Changing a nanobody against a PqqD family protein

The target is a PqqD family protein from Phyllobacteriaceae.

Target sequence: MESNKYECVYRLANKDVASEEFDGEFVVLDLNNGRYYSMDGSAAIVWKALTEGSSPNHLAAACEDAGHFVPETIYGFCDQLESYGLLVPTTDRSDIALPLALAQAIRSKQLPPETTMFDDLAELMMADPIHEVDEAEGWPVRKPVPNGAAD

Starting nanobody, numbered sequentially: QVQLVESGGGLVQPGGSLRLSCAASGFILLILEWAWFRQAPGKEREGVSWLNSEDGSTTYVDSVKDRFTISRHNANNTVYLQMNMLKPEDTAIYYCAARVLVPAGRPVTSEHYWGQGTQVTVSS

Predicted starting complex, target first:
């Protein structure tokens, strides 16, 4: 394969993609389309490695001979993350070897990486605003939109 | 999971100025809204100022308009309250609040977080 992207550093696709780790799992928000993604197991390890500067080639090498799934599974997942608009390859070749802890972690995972997608981000962003304070209720109080509150 | 820490309170003379800061730390996907509240001795807690992080719009209670300014620094997850022309009636504990998207098992939720407050005293 002549693709140079698998030896390169990846980064978040743009400023409107946000990522956070919790309990060894990742949540990734895409503000461009109102979707978010949950990644655990091998997907979380791949995401962590890529966002920390290791390349797809580093991950695939760690899975070679000792992993529970073939290197092509790694490349396919990286392509999927790119197709979702979450990560993009840069033109910078990665010189950051996969940390031993992540190499051991990915080798131990029996299931291939995959994401769970959710599309209700807009509802979450609009829920329970702080600034709707009722004078009689004190802090913090949600206040309904006035359309039905013509008391 | 998220902590808000206020700073910048203190004793100031009438007509003086103070700048409060509030820094958020922890597992934060996105801060949707900032607010400042205050509670004076013997009074109910009241809202002071609000900032919508999405569009940058601000709101103030009438008693502080033209004297207080809410602002933020996104890179540091920090909100500020610049308080000018302070009056004895501004004496209160000031609380920072934020509405935050956090990773919470489902796998995202919107939650409110509160600081523990910082004392502002306006007295000669």
């Amino acid at each position: 394969m002549e693709s140079n992207k698998y030896e390169c550093v990846y980064r978040l696709a743009n400023k409107d993609v946000a990522s956070e780790e919790f309990d060894g799992e990742f949540v990734v928000l895409d503000l461009n389309n109102g979707r978010y993604y949950s990644m655990d197991g091998s997907a979380a390890i791949v995401w962590k490695a890529l966002t920390e500067g290791s390349s797809p080639n580093h991950l695939a090498a760690a899975c070679e001979d000792a992993g529970h799934f073939v290197p092509e599974t790694i490349y396919g997942f990286c392509d999927q993350l790119e197709s979702y608009g979450l990560l993009v390859p840069t033109t910078d070749r990665s010189d950051i070897a996969l940390p031993l802890a992540l190499a051991q972690a990915i080798r131990s995972k029996q299931l291939p990486p995959e994401t769970t997608m959710f599309d209700d981000l807009a509802e979450l962003m609009m829920a329970d605003p702080i600034h709707e304070v009722d004078e009689a209720e004190g802090w913090p109080v949600r206040k309904p939109v006035p359309n039905g509150a013509a008391d | 999971q998220v902590q808000l820490v206020e700073s910048g309170g203190g004793l100031v003379q009438p007509g003086g100025s103070l700048r409060l800061s509030c820094a958020a730390s922890g597992f934060i996907l996105l801060i949707l809204e900032w607010a400042w509240f205050r509670q004076a001795p013997g009074k109910e807690r009241e809202g002071v100022s609000w900032l919508n992080s999405e569009d940058g719009s601000t709101t103030y209670v009438d008693s502080v308009k033209d004297r207080f300014t809410i602002s933020r620094h996104n890179a540091n997850n920090t909100v500020y309250l610049q308080m000018n022309m302070l009056k004895p009636e501004d004496t209160a504990i000031y609380y920072c609040a934020a509405r935050v998207l956090v990773p919470a098992g489902r796998p995202v939720t919107s939650e409110h977080y509160w600081g523990q407050g910082t004392q502002v005293t306006v007295s000669s």

All structures and binding outcomes here are predictions from modeled complexes, not measurements.

Computationally, the first mutant, L29G with L32V, bound far less favorably than the starting design. In CDR1, L29 had rested against target E20, V27 and L29, and L32 against target M125. The mutant could not be placed reliably, perhaps because both changes removed hydrophobic bulk.

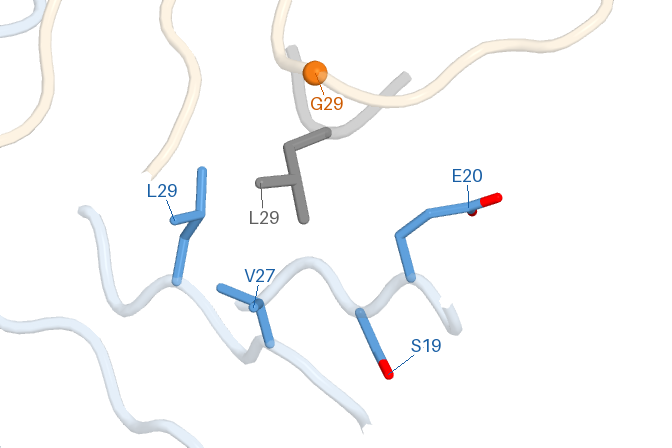
L29G laid onto the earlier pose near target E20, V27 and L29, with the old side chain gray, the new orange and target residues blue. Each close-up shows one of several predicted models, with close polar atoms joined by dashes; the description keeps to bonds found in a majority of the models.

For G26A, L30V and A97P, the prediction was weaker binding than the start, still the current lead. Shortening CDR1's L30 traded target L31 and M125 for target L29, a plausible cost, and binder F27 lost target E20. Positions 26 and 97 had little contact either way.

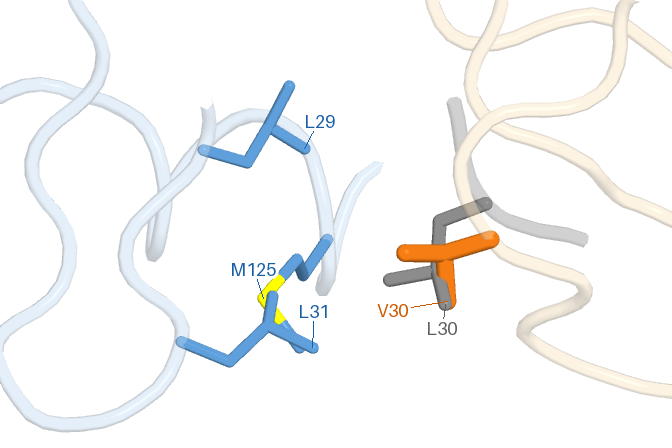
L30V with target L29, L31 and M125.

Judged against the current lead, the R99Y and L101D mutant's predicted hold was much looser. In CDR3, R99 had hydrogen-bonded to the backbone of target M125 and A127 while lying against P129 and I130, and L101 had touched target L124. No dependable pose emerged. Tyrosine lacks arginine's array of donors, and aspartate probably suited that greasy spot poorly.

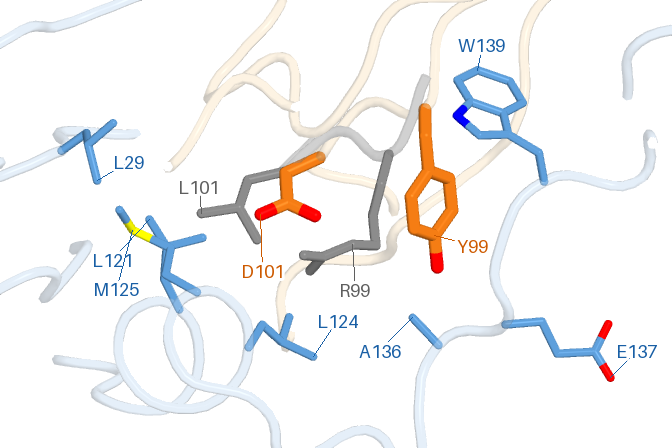
R99Y and L101D with target residues including L121, L124 and M125.

With E33V, W50L and S110M, the binder was computed to bind far less favorably than the current lead. CDR1's E33 had hydrogen-bonded to the target's I130 backbone, and CDR2's W50 had leaned on target H131, while CDR3's S110 only grazed the target. Losing the polar group and ring may explain why the pose became uncertain.

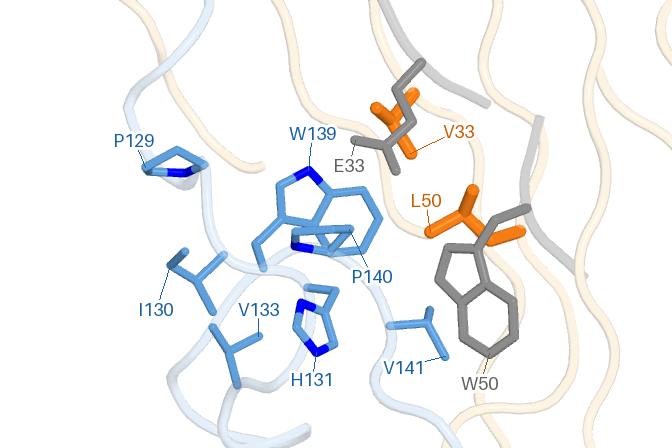
W50L and E33V with target residues including P129, I130 and H131.

The call for F27R with R106A was improved predicted binding, making this mutant the current lead. CDR1's F27 had contacted target E20 and F22; arginine kept F22 and added a salt bridge to D23, a sensible match for this acidic stretch. CDR3's R106 had only brushed target Y36, whereas alanine settled against F118. The pose also moved, so neither change could take sole credit.

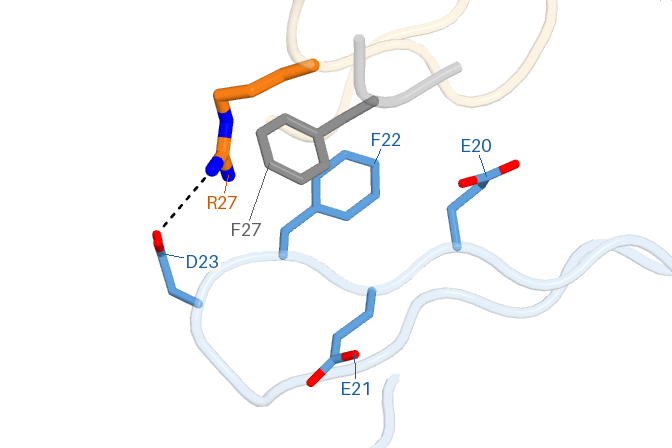
F27R with target E20, F22 and D23.

Against that lead, L29V, A98V and S110M gave a firmer predicted hold, and all were carried forward. Position 29 went from target E20, F22 and V27 to F22 and L29 as the pose shifted. The longer M110 lay against target A127 and D128, adding packing that serine had not offered. Position 98 still only skimmed target I130.

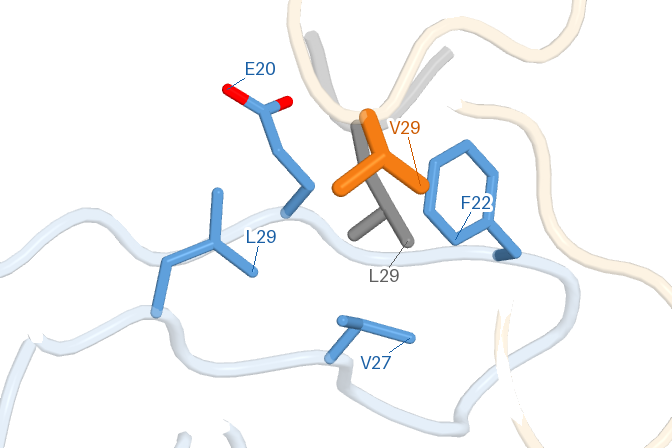
L29V with target E20, F22, V27 and L29.

Computationally, the binder carrying V29L, P103R and P107G compared unfavorably with the current lead. Leucine returned to its earlier partners. In CDR3, R103 exchanged target F22 for V27 and a salt bridge to E25, while glycine gave up most of P107's contact with target Y36 and F118. Lost packing, including binder L30 on target M125, may have outweighed the charge pair.

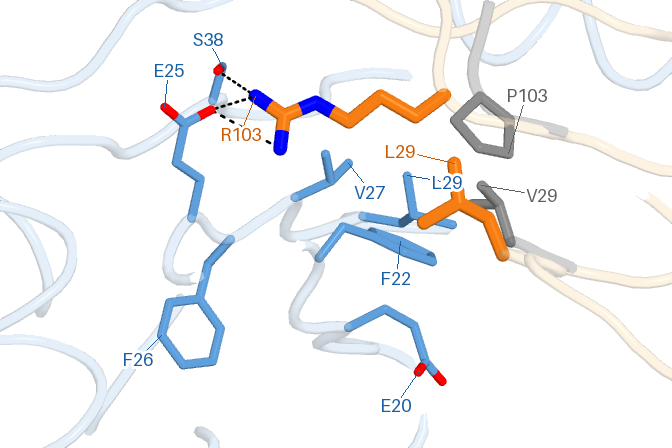
V29L and P103R with target residues including F22, E25 and V27.

For I28Y, V29I and L101P, predicted binding was greatly weakened relative to the current lead, with no trustworthy pose. V29 had sat against target F22 and L29, but I28 and L101 were by now making only glancing contacts. Proline may have distorted CDR3, though the contacts didn't settle the cause.

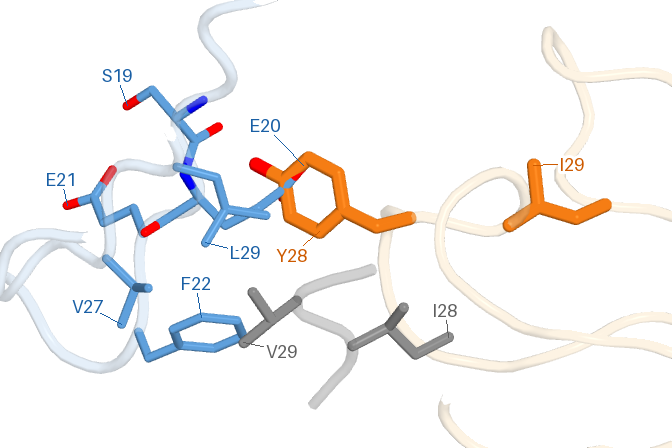
V29I and I28Y laid onto the earlier pose near target E20, F22, V27 and L29.

Judged against the current lead, R99W with Y113E had a much looser predicted hold. Tryptophan lost both of arginine's backbone hydrogen bonds and merely grazed target D128, and binder H112 lost its bond to that residue's backbone. Position 113 had no consistent target contact before or after, making R99W the likelier culprit.

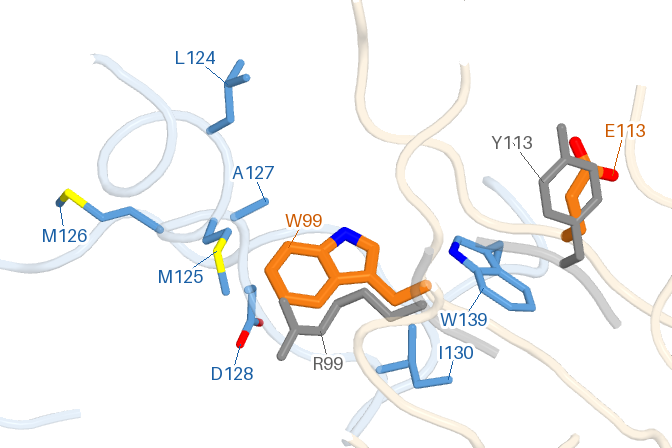
R99W and Y113E with target residues including M125, A127 and D128.

The P103K and P107E mutant was computed to bind more favorably and became the current lead. K103 kept proline's contact with target F22, added V27 and formed a salt bridge with E25. E107 kept target F118 but lost Y36, and binder A106 gained a backbone hydrogen bond to target S38. Arginine at 103 had also reached E25, so retaining F22 and F118 may have made the difference.

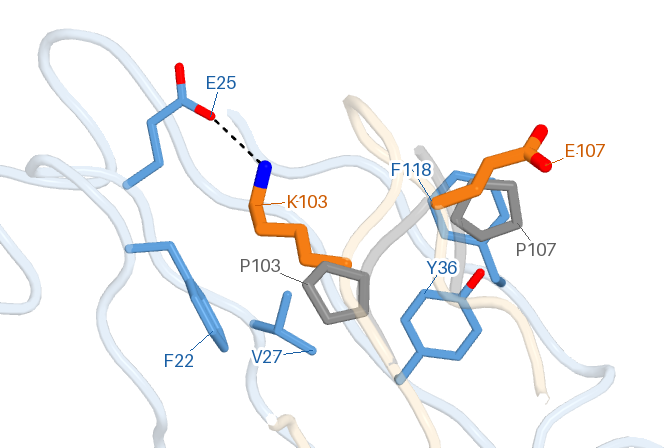
P107E and P103K with target F22, E25, V27, Y36 and F118.

The call for L32V, E33Q and A35P, all in CDR1, was much weaker predicted binding than the current lead. The pose shifted, and V32 added target L121 and L124 to M125. Q33 swapped target I130 and H131 for hydrogen bonds to the L124 and A127 backbone, and P35 moved from target I130 to P129 and W139. Binder R99 lost both backbone bonds, which the new contacts apparently could not replace.

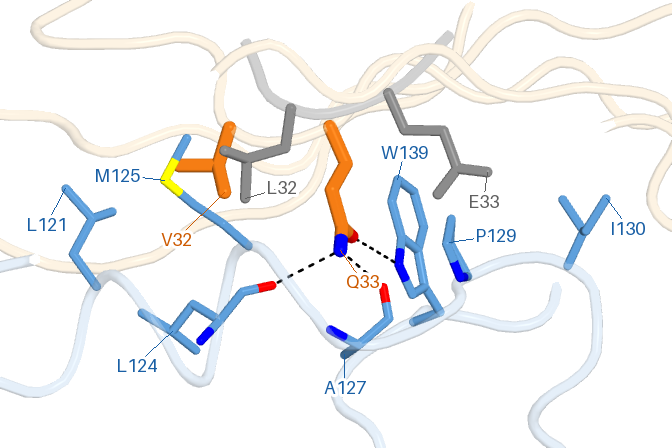
E33Q and L32V with target residues including L124, M125, A127 and I130.

With R27N and V98A, the predicted hold was neither firmer nor looser, so the current lead stayed. Asparagine kept target F22 but dropped the D23 salt bridge, and position 98 remained marginal. That suggested the bridge was dispensable here.

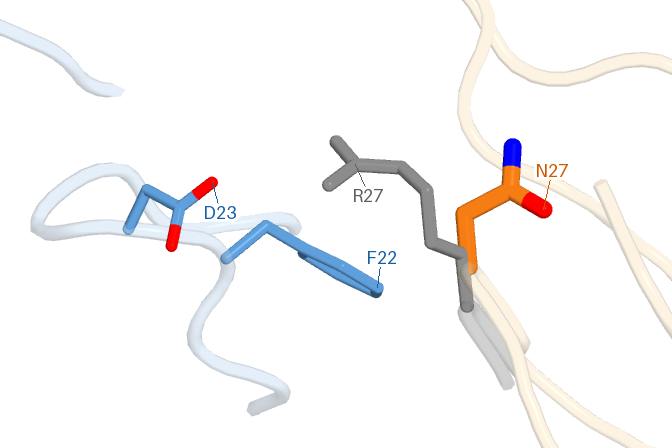
R27N with target F22 and D23.

Computationally, L30K with R99W bound less favorably than the current lead. Lysine preserved leucine's contacts with target L29 and M125, presumably through its aliphatic stem. W99 found target W139 but gave up the backbone bonds, and binder E33, A35 and W50 all lost packing on target I130. Ring contact seemed a poor substitute for arginine's network.

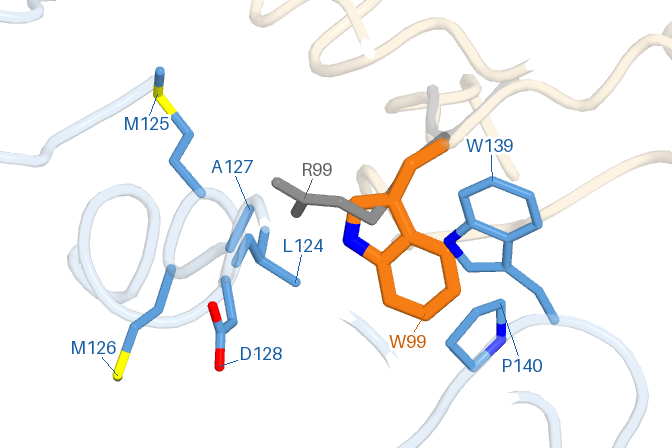
R99W with target residues including M125, A127 and W139.

For L30Y with R99L, predicted binding was weakened relative to the current lead. Y30 left target M125 and lay against A18, L29 and L31, while L99, unable to donate side-chain hydrogen bonds, made no lasting contact. The altered pose also brought binder E54 near target D16, a potentially repulsive pairing.

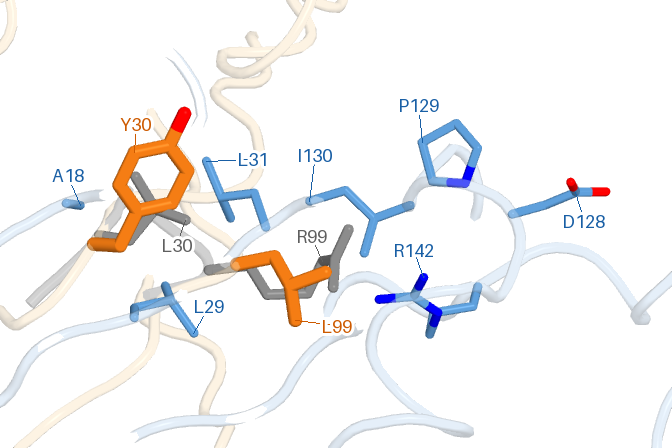
R99L and L30Y with target residues including A18, L29, L31 and I130.

Judged against the current lead, the L32F, E33T and W34F mutant's predicted hold was far looser. F32 still touched target M125, but the short T33 lost the hydrogen bonds to target I130 and H131 and met W139 instead. Position 34 lost its faint contact. As the pose shifted, binder A35 and F37 also left target I130, suggesting that E33 had helped position this loop.

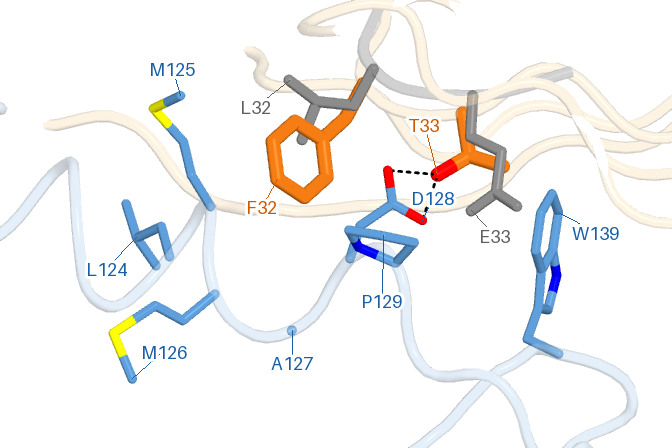
E33T and L32F with target residues including M125, P129 and W139.

The binder carrying S53G and A106R was computed to bind comparably to the current lead, and neither change was kept. CDR2's position 53 had no stable contact either way. R106 retained the backbone bond to target S38 and added a salt bridge to D40 and a hydrogen bond to T116. Those gains may have been offset by the cost of shedding water.

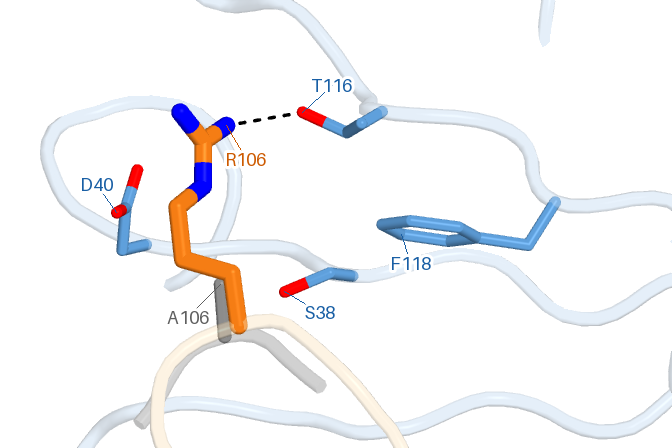
A106R with target S38, D40, T116 and F118.

The best design overall combined F27R, L29V, A98V, P103K, R106A, P107E and S110M. It had a confidently modeled interface and far better predicted binding than the start.

Final sequence: QVQLVESGGGLVQPGGSLRLSCAASGRIVLILEWAWFRQAPGKEREGVSWLNSEDGSTTYVDSVKDRFTISRHNANNTVYLQMNMLKPEDTAIYYCAVRVLVKAGAEVTMEHYWGQGTQVTVSS

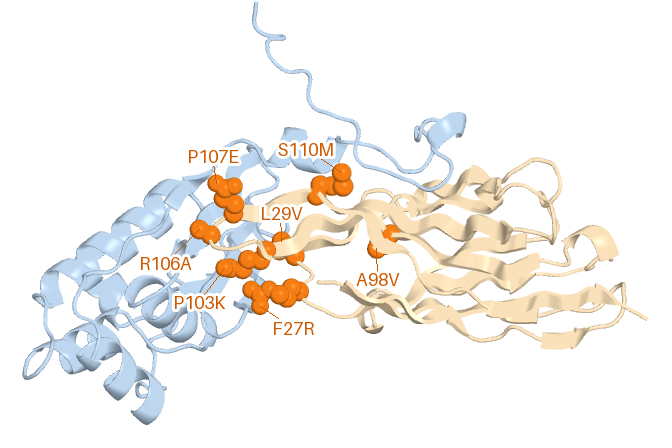
The final complex, with the target pale blue, the binder pale orange and side chains differing from the start as orange spheres.

For this target, the predictions favor preserving the grip on its M125 to H131 stretch: binder R99 donating to the backbone, E33 bonding to I130 and H131, and H112 bonding to D128. Every mutant replacing R99 or E33 fared worse, although always alongside other changes. Around that core, they favor leucines at binder 30 and 32 against target M125, methionine at 110 against A127 and D128, and aromatic F37, W50 and W114 around target I130, H131 and W139.

On the target's strands, the predictions favor hydrophobic contact with F22, V27, Y36 and F118, supplied by binder V29, V108 and the stems of K103 and E107, with K103 also pairing with target E25. Salt bridges from binder 27 and 106 appeared optional. Changes to avoid, on this confounded evidence, include glycine at 29 or 107, aspartate or proline at 101, and anything that trades the backbone hydrogen bonds for extra packing.